Designing a minibinder against a very short patch repair endonuclease

The surface this binder covers is a patch of loops and helices where aromatic side chains lie beside charged ones. It belongs to the DNA mismatch endonuclease of very short patch repair from Erythrobacter sp. EC-HK427. All structures and binding effects described here are computed, not measured.

Target sequence: MSGIRDRDTAPEMLIRSGLHRMGFRYRLHDKKLPGRPDLVFPSRRAAIEVRGCFWHGHDCNLFRWPGTRPEFWRRKISTNIARDARNRNALLNAGWRLAEVWECQLKGRERQALEPVLQQLREFLEGDARHLVLGKDRTVDSHI

Starting binder, 78 residues: MEEDLEFFLVIVENSGSKKAVKYMKEAIKLYREGKPKEALKLLKEAMKVFEEQHPDIFEFLKEVIYEAYEKVFKEELQ

Modelled complex:
Amino acid sequence: MSGIRDRDTAPEMLIRSGLHRMGFRYRLHDKKLPGRPDLVFPSRRAAIEVRGCFWHGHDCNLFRWPGTRPEFWRRKISTNIARDARNRNALLNAGWRLAEVWECQLKGRERQALEPVLQQLREFLEGDARHLVLGKDRTVDSHI
Amino acid sequence: MEEDLEFFLVIVENSGSKKAVKYMKEAIKLYREGKPKEALKLLKEAMKVFEEQHPDIFEFLKEVIYEAYEKVFKEELQ
Repeated sequence: MSGIRDRDTAPEMLIRSGLHRMGFRYRLHDKKLPGRPDLVFPSRRAAIEVRGCFWHGHDCNLFRWPGTRPEFWRRKISTNIARDARNRNALLNAGWRLAEVWECQLKGRERQALEPVLQQLREFLEGDARHLVLGKDRTVDSHI
Repeated sequence: MEEDLEFFLVIVENSGSKKAVKYMKEAIKLYREGKPKEALKLLKEAMKVFEEQHPDIFEFLKEVIYEAYEKVFKEELQ
């Protein structure tokens, strides 16, 4: 077990391999679902999204407004936040359950240990909760 | 030019492409060392690697990437 290896592995791969090791099986990026969720568990009618904190405007220590082209980045990030909300609502309204895992849960100075994150996802998959958010449920646009 | 190189760095840093980031950081270093033609060469390599590794993001940003690239290239050749 090496901290260097954990730092080098993308959060989505840590979640994919961890859940697979726990015995879960899933489809990747199902084109038939709103937003093409990263992991889809059809038998459980559940999906998991692993969101990059920069591209999706998460209000956390992994997000900082770039110094160059501020109008471009404001528009780009705001558009992604709006699209995420639409896709989330479409999934939930279609009877799917959704877990959203912010990248900062497994990357950066505020990262959590992998096992607790995987345990929360397992409980979500095995339970009946409709919506789970791992990480602060806030985006930079929430203050506009 | 330096602001445009930083723009590209933001894109590749947040894409998860470690290889493209390596090329971009070296390009910025070369530019700061007064070697803008060598920096431009590494920018081309970074964008090639980024397009190969993240084609969906590249296509989504393609026009902005090319517009910024043309600006950088034009400034260094004049």

The binder meets the target mainly through its first and fourth helices. Each variant is made from, and compared with, the best design so far, called the template. Mutated residues always belong to the binder, and the partners they touch belong to the target.

1. In the first helix, Phe7 rests against the target's Arg69, Phe72 and Trp73. What does methionine in its place do? Prediction: The modelled interaction gets weaker, and the variant cannot be placed reliably. A flexible chain may fit these neighbours less well than a flat ring does in this template.

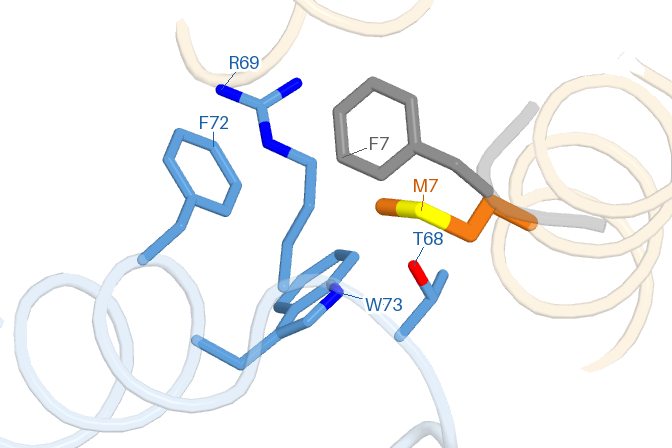
Methionine in place of Phe7 near target Arg69, Phe72 and Trp73, with the old side chain gray, the new one orange and target residues blue. Here and below, any dashes link polar atoms that lie close in one sampled model; only those that persist from model to model count as bonds in the text.

2. Asn14, also in the first helix, touches Phe54 and Trp55 and makes a backbone hydrogen bond with Trp55. How does serine in its place fare? Prediction: It is expected to reduce affinity sharply. No dependable pose emerges; serine may be too short to preserve the bond and the packing.

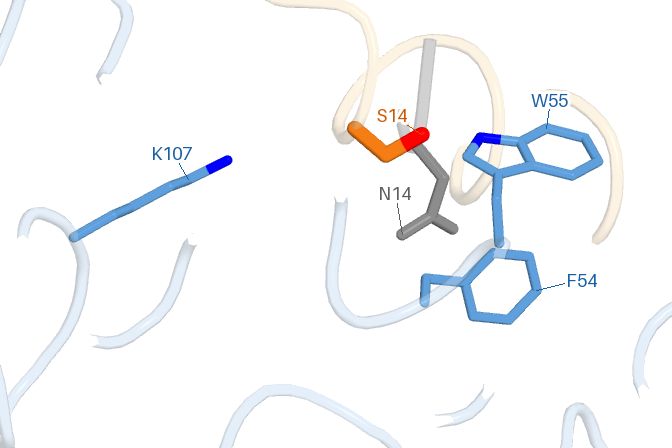
Serine in place of Asn14, laid onto the template's pose near target Phe54 and Trp55.

3. Val10 sits between those positions, against Pro66 and Trp73. What follows from phenylalanine in its place? Prediction: The variant is expected to be a weaker binder. Its placement is uncertain, but the ring plausibly needs more room than this site offers.

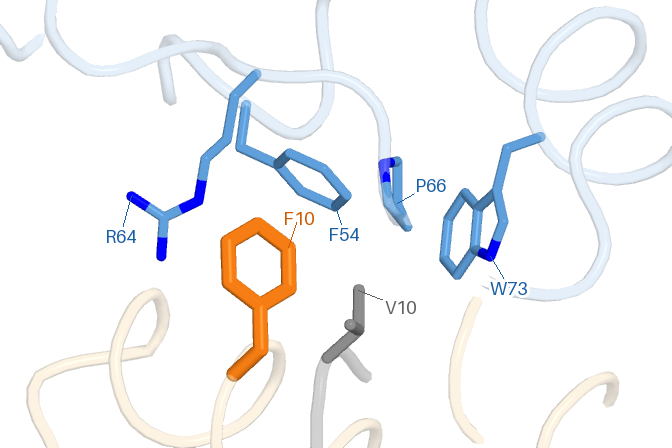
Phenylalanine in place of Val10, with target Phe54, Pro66 and Trp73.

4. Phe7 contacts Arg69, Phe72 and Trp73, while Ile57 in the fourth helix contacts Trp55. What about lysine in place of Phe7 with phenylalanine in place of Ile57? Prediction: The modelled interaction gets much weaker, with no trustworthy arrangement. A positive charge beside Arg69 could be costly, though either mutation may be responsible.

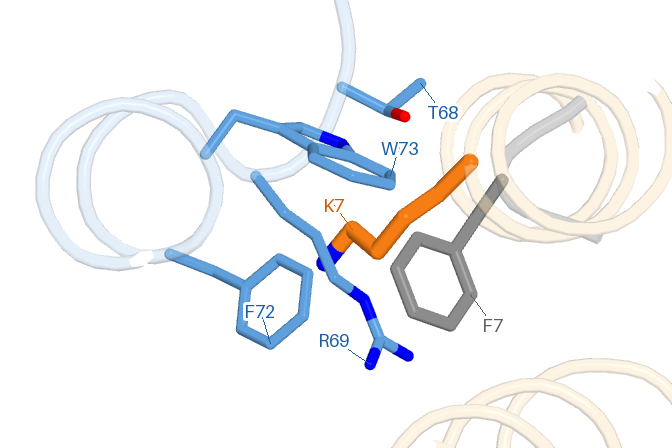
Lysine in place of Phe7, laid onto the template's pose near target Arg69, Phe72 and Trp73.

5. Phe7 lies against Arg69, Phe72 and Trp73, and Asn14 against Phe54 and Trp55. What happens with glutamine in place of each? Prediction: A large loss of affinity is expected, and the pose is unresolved. One mutation makes a greasy contact polar and the other lengthens a hydrogen-bonding side chain, so both could contribute.

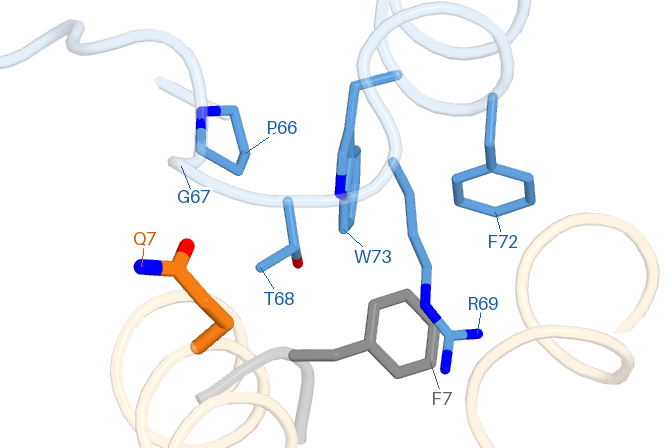
Glutamine in place of Phe7, with target Arg69, Phe72 and Trp73.

6. Ile57 leans on Trp55. Does leucine in its place matter? Prediction: The modelled interaction is essentially unchanged, and the template stays. Leucine also reaches Trp55, suggesting that this contact is indifferent to where the side chain branches.

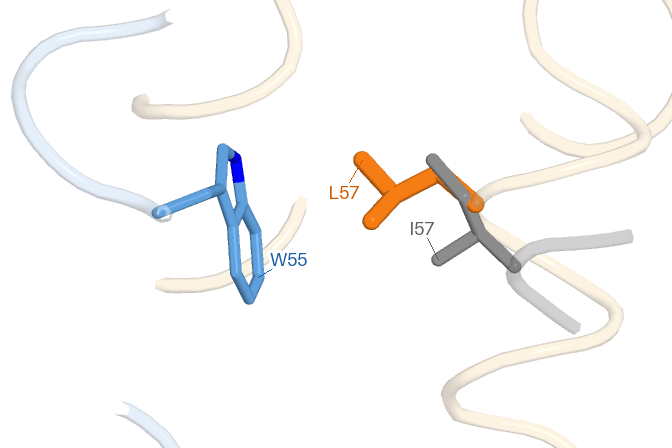
Leucine in place of Ile57, beside target Trp55.

7. In the fourth helix, Leu61 touches Trp55, Phe72 and Lys76, and Ala68 grazes Arg69. What comes of tyrosine in place of Leu61 with glycine in place of Ala68? Prediction: This is expected to be a far weaker binder, with no well-defined pose. Tyrosine may crowd its neighbours, and glycine may loosen the helix.

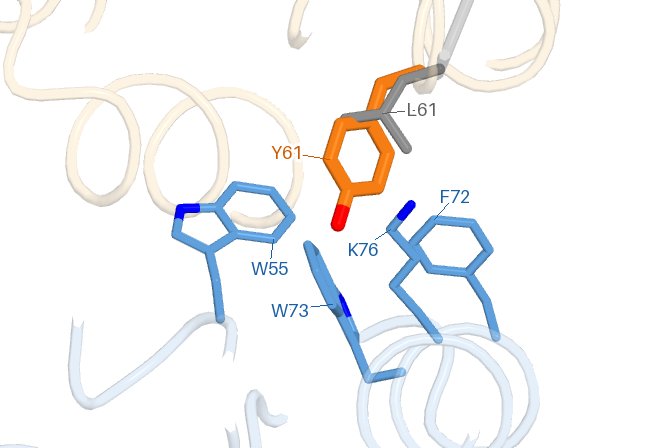
Tyrosine in place of Leu61, laid onto the template's pose near target Trp55, Phe72 and Lys76.

8. Glu3, in the first helix, touches Thr68, while Leu61 meets Trp55, Phe72 and Lys76. How does arginine in place of Glu3 combine with tyrosine in place of Leu61? Prediction: Modelled affinity falls steeply, and the complex is again uncertain. Tyrosine is common to this variant and the previous one, which casts suspicion on its bulk without isolating it.

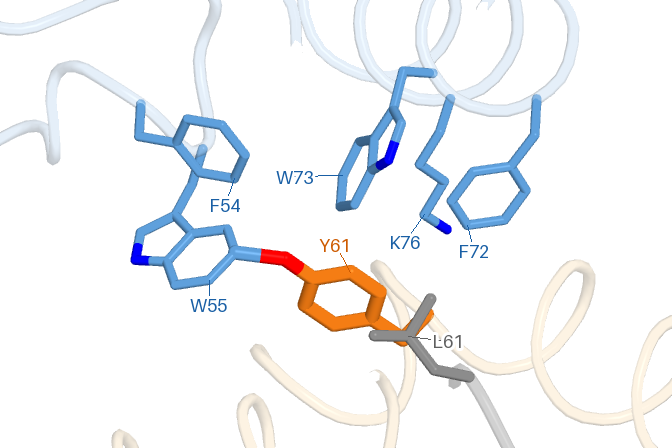
Tyrosine in place of Leu61, with target Trp55, Phe72, Trp73 and Lys76.

9. Ala68 makes only glancing contact with Arg69. What does valine in its place do? Prediction: It is expected to enhance affinity, and this variant becomes the template. Valine settles against Arg69, probably because its extra methyl groups reach the nonpolar stretch of that side chain.

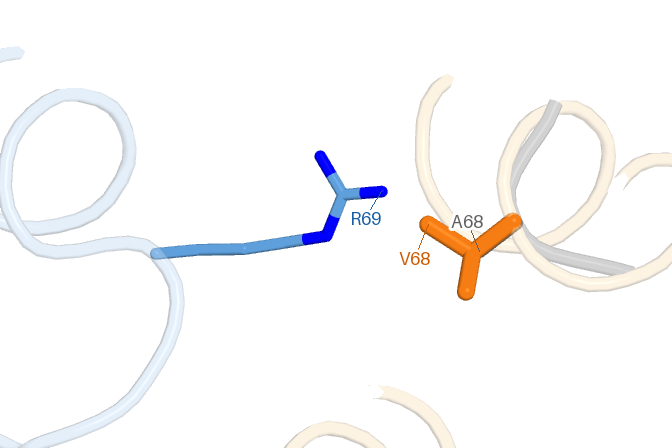
Valine in place of Ala68, beside target Arg69.

10. Val10 contacts Pro66 and Trp73. What is the effect of leucine in its place? Prediction: The modelled interaction gets weaker. Leucine keeps both partners and adds Phe54, but the binder shifts on the target. The larger side chain seems to gain its contact at the expense of the overall fit.

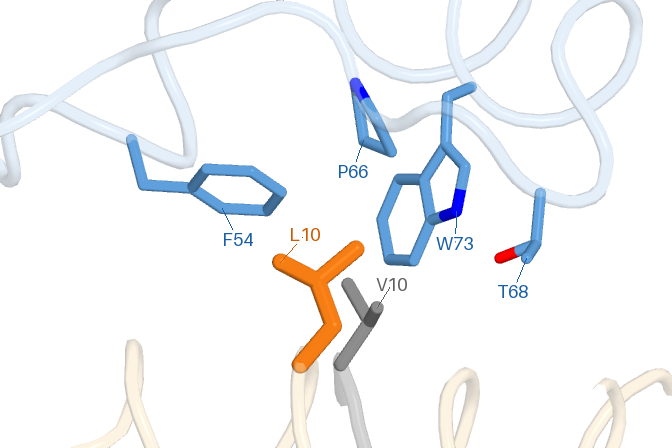
Leucine in place of Val10, with target Phe54, Pro66 and Trp73.

11. The binder's Pro55, in the fourth helix, has no consistent partner, while Leu61 now touches the target's Trp55 and Lys76. What about glutamine in place of Pro55 with tryptophan in place of Leu61? Prediction: The pair is expected to reduce affinity greatly, and no reliable pose is found. A large ring at 61 again may not fit, although losing proline could also disturb the helix.

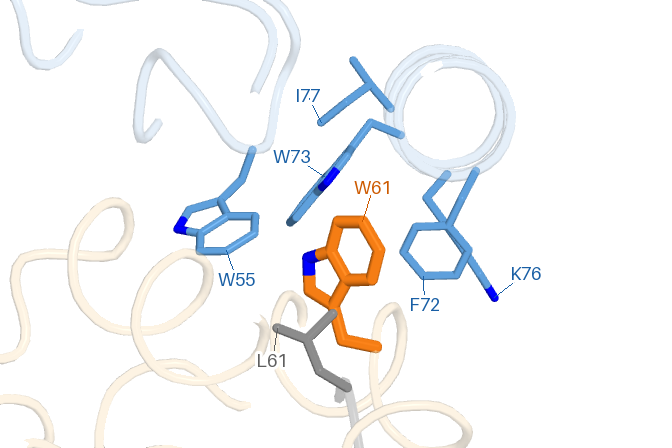
Tryptophan in place of Leu61, with target Trp55, Phe72 and Lys76.

12. Asn14 touches Phe54 and hydrogen-bonds with Trp55, which Ile57 also contacts. How does histidine in place of Asn14 fare with phenylalanine in place of Ile57? Prediction: The variant is expected to be a weaker binder. Both new residues retain the old contacts, hydrogen bond included, but the binder's Leu61 loses Lys76. Added bulk around Trp55 may displace the fourth helix slightly.

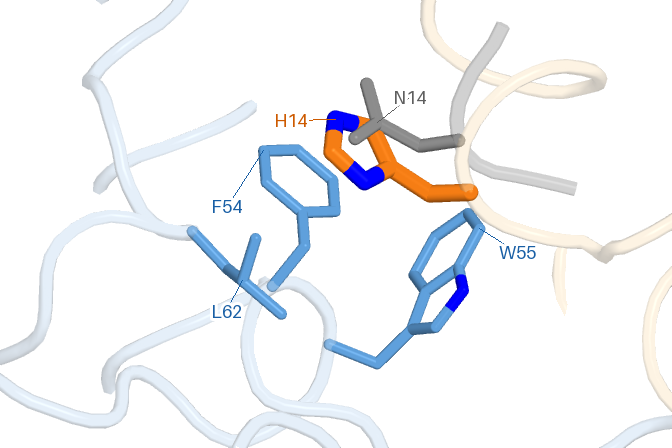
Histidine in place of Asn14, beside target Phe54 and Trp55.

13. Asn14 lies against the rings of Phe54 and Trp55 and forms its backbone hydrogen bond there. What does phenylalanine in its place do? Prediction: The modelled interaction gets much weaker, and the binder's position becomes uncertain. Even among aromatic neighbours, this site appears to need a polar group of suitable reach.

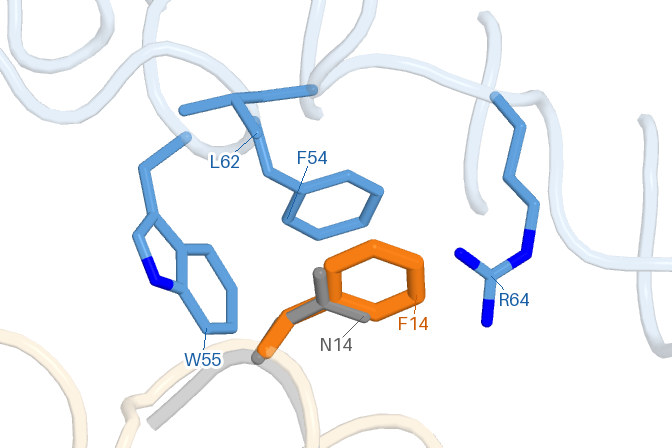
Phenylalanine in place of Asn14, beside target Phe54 and Trp55.

14. In this template Glu3 only brushes Thr68, while Phe60 in the fourth helix touches Lys76 and Asn80 and makes a backbone hydrogen bond with Lys76. What follows from lysine in place of Glu3 with aspartate in place of Phe60? Prediction: The pair is expected to enhance affinity greatly, and both mutations enter the template. Lys3 still only brushes Thr68, whereas Asp60 forms a salt bridge with Lys76. That charge pairing is a plausible explanation, but neither mutation is tested alone.

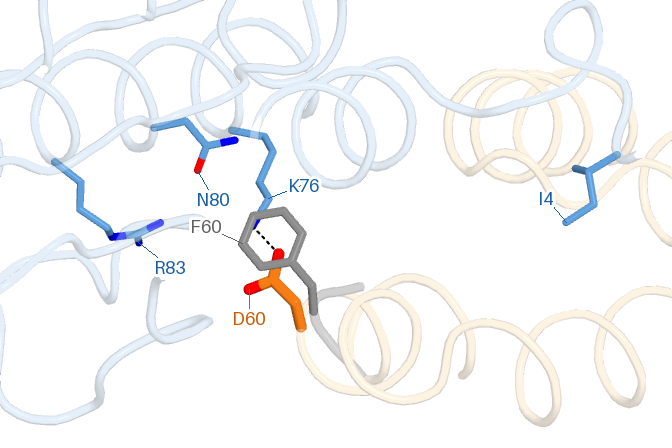
Aspartate in place of Phe60, with target Lys76, Asn80 and Arg83.

15. Val10 now nestles among Phe54, Pro66 and Trp73, and Ile57 scarcely reaches Trp55. What about methionine in place of Val10 with lysine in place of Ile57? Prediction: This is expected to be a much weaker binder. Lys57 lies against Trp55, but Met10 keeps only Pro66, so the lost aromatic contacts are a likely cause.

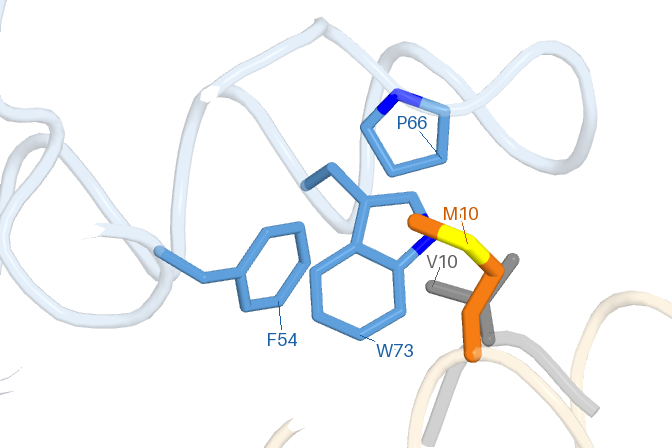
Methionine in place of Val10, with target Phe54, Pro66 and Trp73.

16. With Val10 touching Phe54, Pro66 and Trp73, what does methionine in its place do alone? Prediction: The modelled interaction again gets much weaker. Met10 holds only Pro66, and the binder's Val68 loses Arg69 as its Glu67 gains a salt bridge there. Methionine is thus enough for a large loss, probably because a long chain cannot sit where compact valine does.

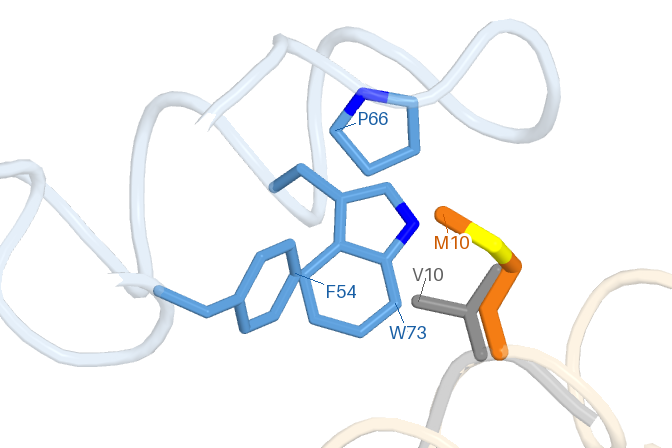
Methionine in place of Val10 as a single mutation, with target Phe54, Pro66 and Trp73.

17. Phe7 contacts Arg69, Phe72 and Trp73, and Leu61 contacts Trp55 and Lys76. How does methionine in place of Phe7 combine with valine in place of Leu61? Prediction: Expected affinity is about the same, and the template is retained. Met7 touches Pro66, Thr68, Arg69 and Trp73, while Val61 touches Trp55 and Phe72. Elsewhere, the binder's Ile11 gains Trp55, Val64 gains Arg69 and Asp60 adds a backbone hydrogen bond with Lys76, but Val10 loses Pro66 and Trp73, and Val68 loses Arg69. This repacking may explain why methionine is tolerated here, unlike in variant 1.

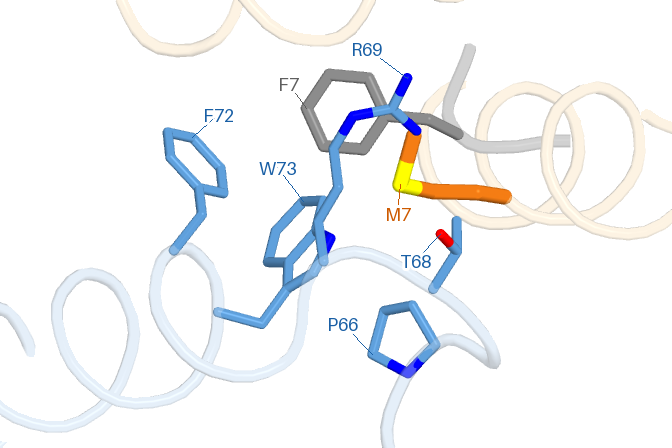
Methionine in place of Phe7, with target Pro66, Thr68, Arg69 and Trp73.

18. Leu43, in the third helix, has no regular target contact, and Ile57 skims Trp55. What comes of phenylalanine in place of Leu43 with lysine in place of Ile57? Prediction: The modelled interaction holds roughly level, so neither mutation is kept. Phe43 also lacks a steady partner, and Lys57 meets Trp55, presumably through its hydrocarbon stem. The binder's Glu67 gains a salt bridge with Arg69 while Val68 loses that residue, perhaps an even trade.

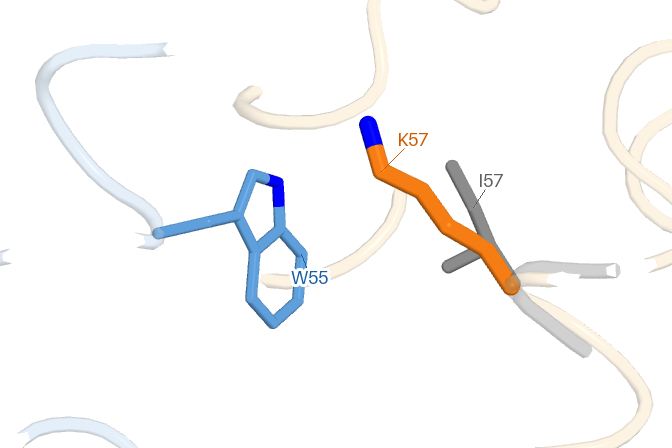
Lysine in place of Ile57, beside target Trp55.

19. Phe7 rests against Arg69, Phe72 and Trp73, and Val64 in the fourth helix against Phe72. What about isoleucine in place of Phe7 with leucine in place of Val64? Prediction: The pair is expected to reduce affinity. Leu64 keeps Phe72, but Ile7 reaches only Thr68 and Arg69. The binder's Asp4 and Val68 both lose Arg69, although Glu67 pairs with it. Withdrawal from the aromatic rings may be the cost, but the two mutations cannot be separated.

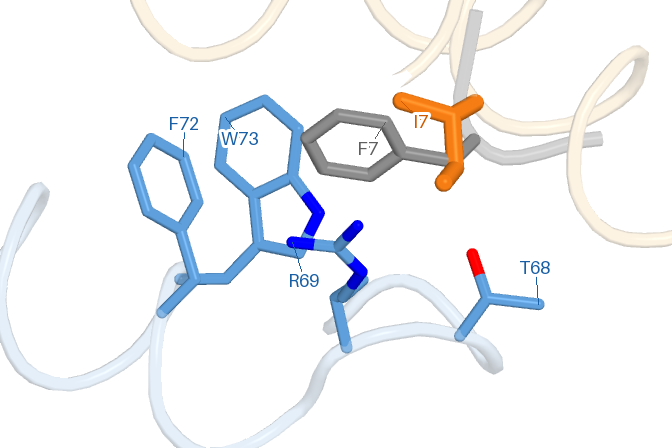
Isoleucine in place of Phe7, with target Thr68, Arg69, Phe72 and Trp73.

The best design overall is variant 14, carrying lysine in place of Glu3, aspartate in place of Phe60 and valine in place of Ala68. It is expected to be a far stronger binder than the starting design, and its interface is modelled with confidence.

Final binder: MEKDLEFFLVIVENSGSKKAVKYMKEAIKLYREGKPKEALKLLKEAMKVFEEQHPDIFEDLKEVIYEVYEKVFKEELQ

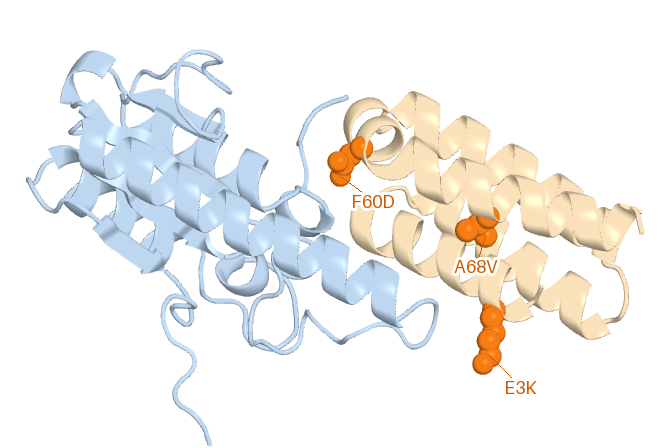
The final complex, with the target pale blue, the binder pale orange and side chains that differ from the start as orange spheres.

Against this target, the predictions favor closely fitted nonpolar side chains over Phe54, Trp55, Pro66, Phe72 and Trp73. On the binder's first helix, that means phenylalanine at 7 and compact valine at 10, supported by Ile11, with asparagine at 14 supplying the hydrogen bond to Trp55. On the fourth, Leu61 and Val64 complete the cover, while position 57 accepts leucine or, in one pairing, lysine. At the target's basic residues, the favored design has Asp4 pairing with Arg69, Val68 lying against that same arginine, and Asp60 pairing with Lys76, though the gain with Asp60 is seen only alongside Lys3.

The predictions argue against enlarging binder residue 10 or putting serine or phenylalanine at 14. On the weaker evidence of paired mutations, they also disfavor polar side chains at 7 and large rings at 61.